Researcher: The target is the IPT/TIG domain of BACOVA_02650 from Bacteroides ovatus. Its site spans several strands and the adjoining loops. The binder is an antibody Fv, with heavy (HC) and light (LC) chains each numbered sequentially.

Target: PYITRISATYPIKPGDQMTVIGGNFYEVQAVYLSTEQPAKDGTRPVDVQEITNYEVNNKYSQITLTAPA

Starting design: VH: EVQLVESGGGLVQPGGSLRLSCAASGFTFSDYWMNWVRQAPGKGLEWVGEIKNKADGYTTHYAESVKGRFTISRDDSKNSLYLQMNSLKTEDTAVYYCARLHSFIESAFIRIVYGAPWGQGTTVTVSS VL: DIVMTQTPLSLSVTPGQPASISCKSSQSLVYSFGFNMLNWVLQKPGQSPQRLIYEASRRDSGVPDRFSGSGSGTDFTLKISRVEAEDVGVYYCMQNRDLPTFGQGTKLEIK

Predicted structure:
């Protein structure tokens, strides 16, 4: 899969819907959302939450999720 | 359904060459990094090398034991991964698997995890 | 390269009893988002390898809940709460934080 854009209104509030736009979202097993962009090497810890109620559209080009509390 | 099918194994003499193929189906092969992993008879799994996708420049990396002798390539139009093995040694005798070991993508504050399939393997025997 | 060391290298377990396998890495496996890039892979007799656990503690699709992974940084553990006959095989830890590397494998047998 690949991501081309994340459609969200900032700042992100609990309950806001978000759309991950991309392609080939087959075989998705987990989706995670962080409160801020993490450092690539893990040197700056961020809060991360698993999103379990995400939905993938029937074209496998979008993942829709709701920002958690 | 996701499938990876290796082929091209066989018997070869030391110093010889062999080309392995891995046919992918059931997923968009071109989006993924791909790996070769081998297992010598009675031994554990040994990573052989990787090839990245087009977006990451098709960059390759190899285990030190095969560097300079093995070449990984891919043809995204054929959904195929290849391993060219040159200057073969008896120590290269193994079952060779293609596998998807890089099984996640990250963008900004989103992480998505996906499956990590393995093929059935193809056997290479290097013997006089 | 990140060296992965497993202990024990073999286990013989009475059905219904627990099993525990340790994996240690030569470097921290923490990556972006704070996940540990540690996987557990099972190779059943006569079969190709298959992923059981990713991100140190997350079960792959279809993996029974008697399998659990734990640990962080450099020290990781796979536990099977009650071993069943179908659990026989060789268990490998594998890191994908950097260029992938495998532990030596732990052979699980039923006694």
């Amino acid at each position: 899969p690949y991501i081309t854009r994340i459609s969200a209104t900032y700042p992100i509030k609990p309950g806001d819907q978000m759309t991950v736009i991309g392609g080939n979202f087959y075989e998705v097993q987990a989706v995670y959302l962080s409160t801020e962009q993490p450092a690539k090497d893990g040197t700056r810890p961020v809060d991360v939450q698993e999103i379990t109620n995400y939905e993938v559209n029937n074209k496998y080009s979008q993942i829709t999720l709701t920002a958690p509390a | 359904e996701v499938q990876l099918v290796e082929s091209g194994g066989g018997l070869v003499q030391p110093g010889g060459s062999l080309r392995l193929s891995c046919a992918a189906s059931g997923f968009t092969f071109s989006d993924y990094w791909m790996n070769w992993v081998r297992q010598a008879p009675g031994k554990g799994l040994e990573w052989v090398g990787e090839i990245k996708n087009k977006a990451d420049g098709y960059t390759t990396h190899y285990a030190e034991s095969v560097k300079g002798r093995f070449t990984i390539s891919r043809d995204d139009s054929k959904n195929s991964l290849y391993l060219q093995m040159n200057s073969l040694k008896t120590e290269d005798t193994a079952v060779y698997y293609c596998a998807r070991l890089h099984s996640f993508i990250e963008s900004a504050f989103i992480r998505i995890v996906y499956g990590a399939p393995w093929g059935q393997g193809t056997t290479v025997t290097v013997s006089s | 390269d990140i060296v992965m060391t497993q202990t024990p290298l073999s286990l013989s377990v009475t059905p219904g009893q627990p099993a525990s396998i340790s994996c240690k890495s030569s470097q921290s496996l923490v990556y972006s988002f704070g996940f540990n890039m540690l996987n557990w892979v099972l190779q059943k007799p006569g079969q190709s390898p298959q992923r059981l656990i990713y991100e140190a503690s997350r079960r792959d699709s279809g993996v029974p809940d008697r399998f659990s992974g734990s640990g962080s940084g450099t020290d990781f553990t796979l536990k099977i709460s009650r071993v069943e006959a179908e659990d026989v095989g060789v268990y490998y830890c594998m890191q994908n934080r950097d260029l992938p590397t495998f532990g030596q494998g732990t052979k699980l047998e039923i006694k």

Modeller: Every structure and binding effect here, however reasonable it looks, is computed rather than measured.

Researcher: What happens with lysine in place of HC Gly115, in CDR-H3?

Modeller: Predicted affinity holds steady, so the starting design remains our reference, the best so far. Glycine only grazes target Glu27 and Gln29. Lysine adds a backbone hydrogen bond to Glu27, but HC Thr28 loses its bond to target Asn24, which may offset that.

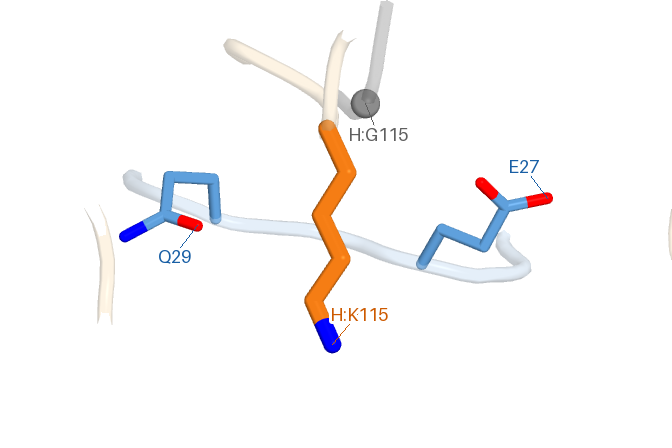
Lysine in place of HC Gly115 near target Glu27 and Gln29, with the old residue gray, the new orange and the target's blue. The close-ups each come from a single predicted structure, whose polar contacts are dashed; the text follows the consensus of the predictions, so the two can differ.

Researcher: And valine in place of neighbouring HC Tyr114?

Modeller: There is little change in predicted affinity, and tyrosine stays. Both residues rest against target Pro1 and Glu27, so those contacts apparently need neither the ring nor its hydroxyl.

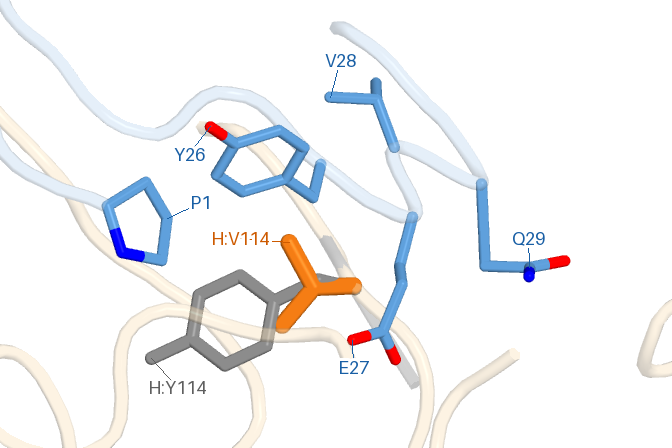
Valine in place of HC Tyr114, beside target Pro1, Glu27 and Val28.

Researcher: What about phenylalanine in place of HC Ile110, in the same loop?

Modeller: Predicted affinity falls, so isoleucine is retained. It sits against the hydrophobic target strand residues Ile6, Val20 and Leu33. Phenylalanine keeps these and reaches Leu65, but HC Ile105 loses target Pro1 and Ile3. The bulkier ring may fit only by displacing other parts of the loop.

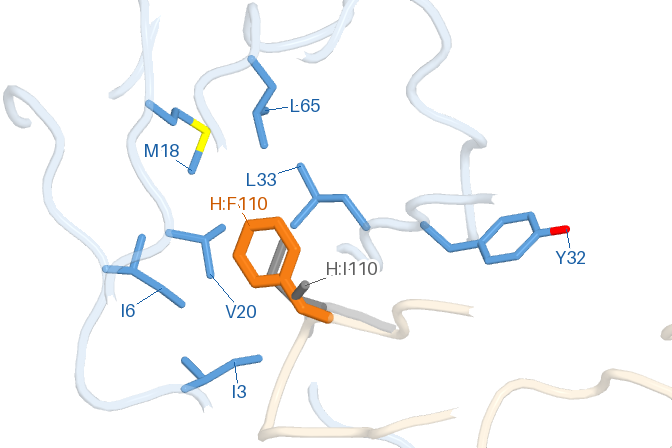
Phenylalanine in place of HC Ile110, among target Ile6, Val20, Leu33 and Leu65.

Researcher: How does isoleucine in place of HC Ser107, also in CDR-H3, fare?

Modeller: It lowers predicted affinity slightly and is dropped. Either side chain contacts target Ile3, but with isoleucine here, HC Ile105 no longer does. The added hydrophobic bulk finds no new partner and may compete with its neighbour.

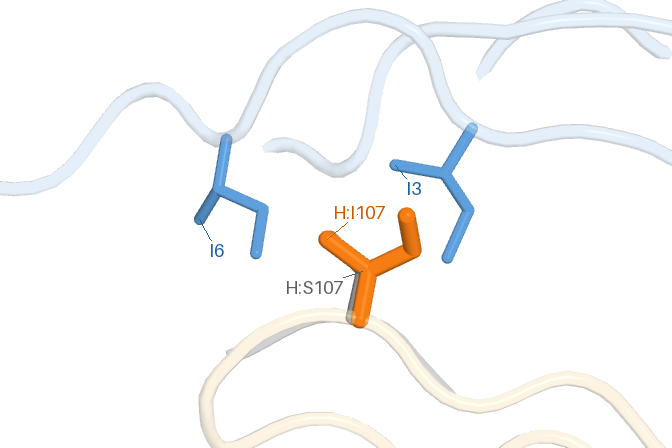
Isoleucine in place of HC Ser107, near target Ile3 and Ile6.

Researcher: In CDR-L1, what does glycine in place of LC Tyr31 do?

Modeller: Predicted affinity falls, and the reference stands. Tyrosine brushes the target loop at Lys40, Asp41 and Gly42, while glycine brushes only Gly42. HC Ile105 also loses its packing on the target's N-terminus. Glycine may loosen CDR-L1, though such faint local contacts hardly explain the result.

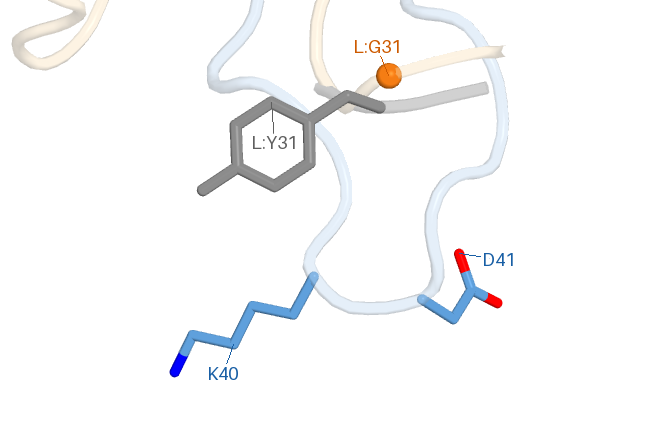
Glycine in place of LC Tyr31, by target Lys40 and Asp41.

Researcher: And glycine in place of HC Ala108, in CDR-H3?

Modeller: This variant is about level in predicted affinity, so alanine remains. It lightly touches target Ile6, Gln37 and Pro38, and glycine still skims the latter two. The methyl group seems to contribute little.

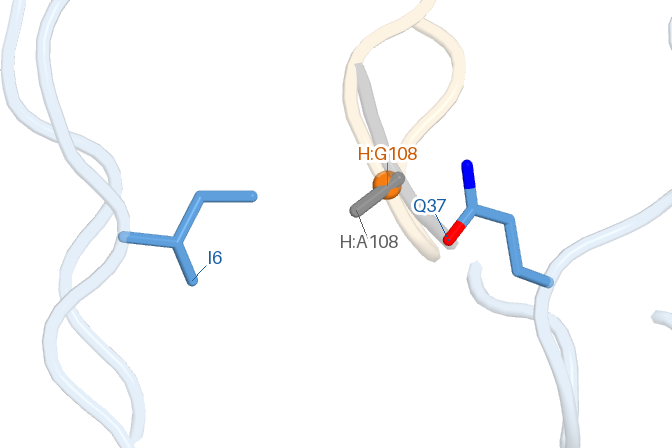
Glycine in place of HC Ala108, near target Ile6 and Gln37.

Researcher: What comes of leucine in place of HC Phe109, next door?

Modeller: Predicted affinity rises, making this the reference. Phenylalanine lies against target Ile6, Ile12, Met18, Leu33 and Ser34. Leucine instead meets Tyr10, Glu36 and Gln37, keeping the bond between its backbone and that of Ser34. A smaller, nonaromatic side chain may settle more easily here, though the contacts alone don't show why.

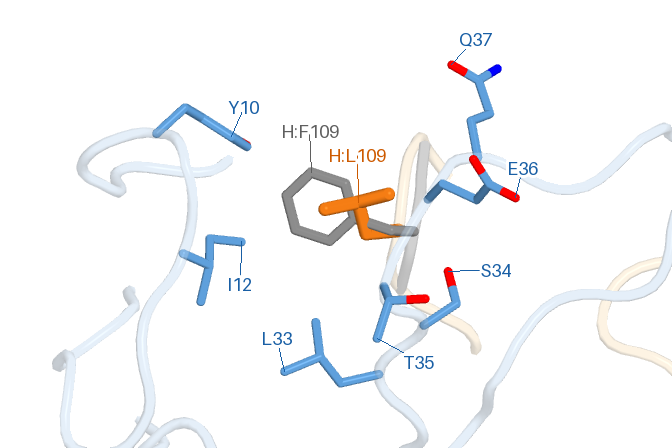
Leucine in place of HC Phe109, with target Tyr10, Ile12, Ser34 and Gln37.

Researcher: What about threonine in place of HC Val113, further along CDR-H3?

Modeller: That brings predicted affinity down, so valine stays. The backbone hydrogen bonds to target Gln29 and Ala30 survive, but valine's packing against Ala30 and Tyr32 disappears. Threonine has a similar shape with a hydroxyl replacing a methyl, which suggests this spot prefers a nonpolar surface. LC Arg58 also loses its salt bridge to target Glu50.

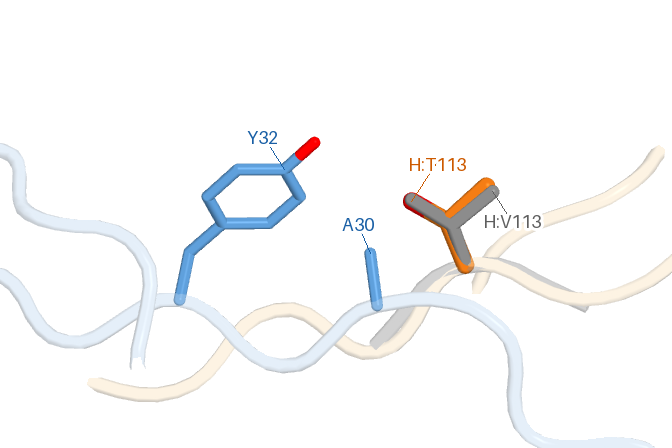
Threonine in place of HC Val113, beside target Ala30 and Tyr32.

Researcher: And tyrosine in place of the new HC Leu109?

Modeller: Predicted affinity falls, and leucine is kept. Tyrosine retains leucine's partners and adds target Thr35 and another hydrogen bond to Ser34. However, HC Ile105 loses target Pro1 and Ile3, and HC Ile112 loses target Ile63. Both aromatic residues trail leucine here, perhaps because a ring makes the loop harder to seat.

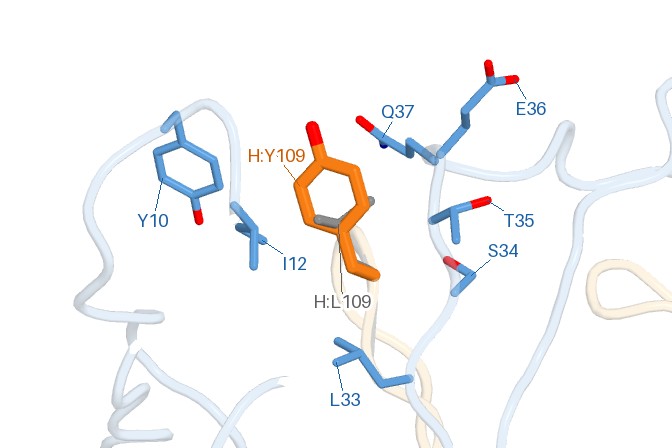
Tyrosine in place of HC Leu109, with target Tyr10, Ser34, Thr35 and Gln37.

Researcher: In CDR-L2, how does histidine in place of LC Arg58 do?

Modeller: Predicted affinity barely moves, leaving arginine in the reference. Histidine preserves the hydrogen bond to target Tyr32 but gives up the salt bridge to Glu50, so that charge pair looks dispensable.

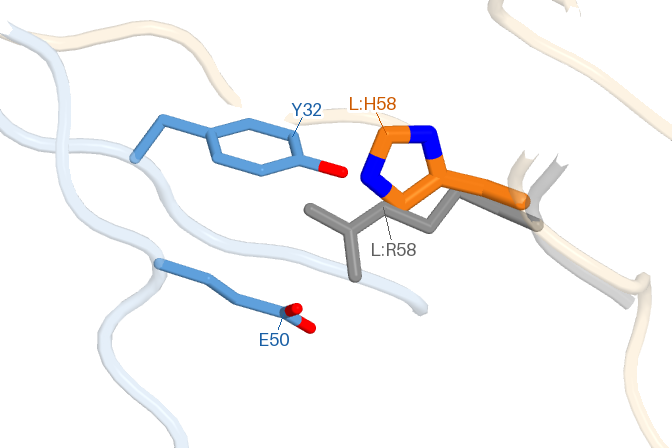
Histidine in place of LC Arg58, near target Tyr32 and Glu50.

Researcher: What does tyrosine in place of HC Arg111, in CDR-H3, do?

Modeller: Predicted affinity rises sharply, and the mutation joins HC Leu109 in the reference. Both arginine and tyrosine pair with the backbone of target Tyr32 and lie against that residue. The difference is in the surroundings: LC Tyr54 now hydrogen bonds to Tyr32 and LC Arg58 packs against it, although some contacts go, including LC Arg51's bond to target Gln29. A neutral ring may help both chains close around target Tyr32.

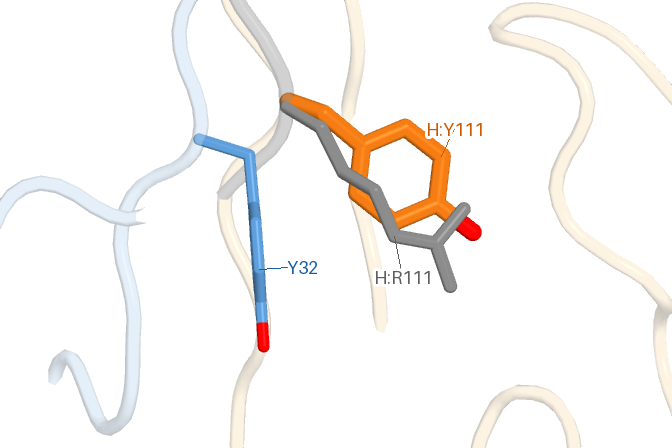
Tyrosine in place of HC Arg111, beside target Tyr32.

Researcher: And glutamine in place of HC Thr28, in CDR-H1?

Modeller: Predicted affinity is essentially unchanged, so threonine remains. Each contacts target Asn24, and the longer side chain gains no partner. Elsewhere, polar contacts are both made and broken, with HC Arg100 losing its salt bridge to target Glu27.

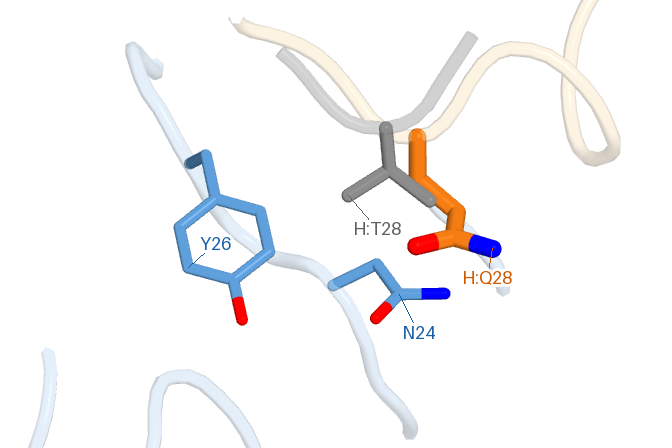
Glutamine in place of HC Thr28, near target Asn24 and Tyr26.

Researcher: What about phenylalanine in place of HC Tyr114?

Modeller: A rise in predicted affinity makes this variant the reference. Tyrosine at this stage contacts target Pro1, Glu27 and Val28, while phenylalanine keeps just the nonpolar Pro1 and Val28. Shedding the hydroxyl while retaining the ring may suit that patch. Valine sheds both and gives no gain, though against an earlier reference.

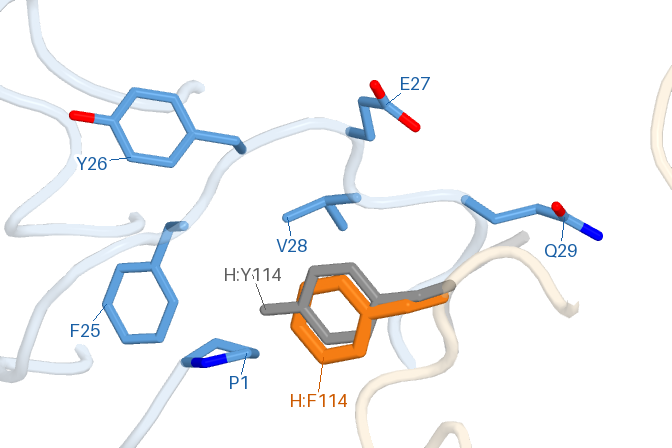
Phenylalanine in place of HC Tyr114, with target Pro1, Glu27 and Val28.

Researcher: How does tyrosine in place of HC Asp31, in CDR-H1, fare?

Modeller: Predicted affinity falls steeply, and aspartate stays. It touches target Pro1 and hydrogen bonds to Asn24. Tyrosine still bonds to Asn24 but shifts its packing to Tyr2 and Asn24. A small, negative side chain may suit the target's N-terminal region, but the contacts don't account for so large a drop.

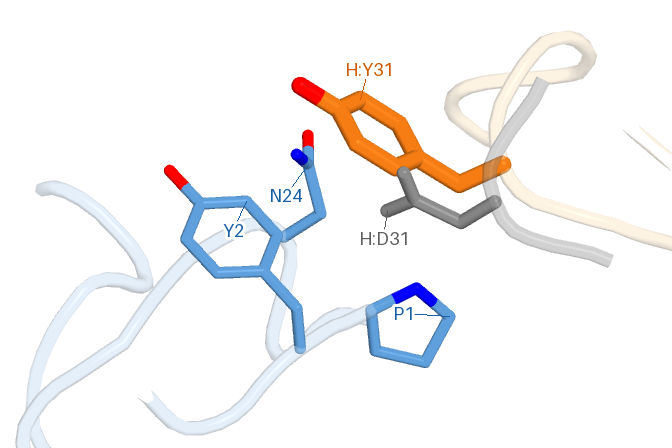
Tyrosine in place of HC Asp31, near target Pro1, Tyr2 and Asn24.

Researcher: Which design comes out best overall?

Modeller: The one with leucine in place of HC Phe109, tyrosine in place of HC Arg111 and phenylalanine in place of HC Tyr114. Its predicted affinity is far above the starting design's, and its interface is modelled with confidence.

Final design: VH: EVQLVESGGGLVQPGGSLRLSCAASGFTFSDYWMNWVRQAPGKGLEWVGEIKNKADGYTTHYAESVKGRFTISRDDSKNSLYLQMNSLKTEDTAVYYCARLHSFIESALIYIVFGAPWGQGTTVTVSS VL: DIVMTQTPLSLSVTPGQPASISCKSSQSLVYSFGFNMLNWVLQKPGQSPQRLIYEASRRDSGVPDRFSGSGSGTDFTLKISRVEAEDVGVYYCMQNRDLPTFGQGTKLEIK

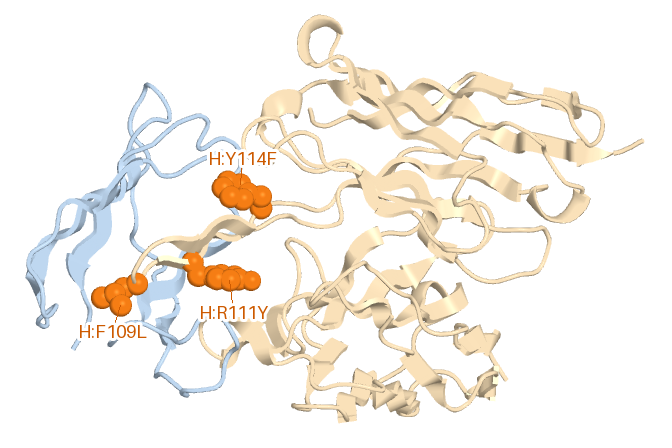
The whole final complex, with the target pale blue, the binder pale orange and the mutated side chains as orange spheres.

Researcher: So what does this target want from a binder?

Modeller: The predictions favor a CDR-H3 that runs along a target strand, with HC positions 109, 111 and 113 bonding to the backbone of target Ser34, Tyr32, Ala30 and Gln29. The preferred HC side chains are leucine at 109, isoleucine at 110 against the hydrophobic strands, tyrosine at 111 and nonpolar valine at 113 against target Tyr32, and phenylalanine at 114 against target Pro1 and Val28. LC Phe35, Tyr54 and Arg58 help surround target Tyr32.

They also favor keeping HC Asp31 and LC Tyr31, and avoiding aromatic rings at HC 31, 109 and 110, a hydroxyl at HC 113 and, more mildly, extra bulk at HC 107. A larger side chain can add contacts of its own and still lower predicted affinity, so judge it by how the whole loop sits.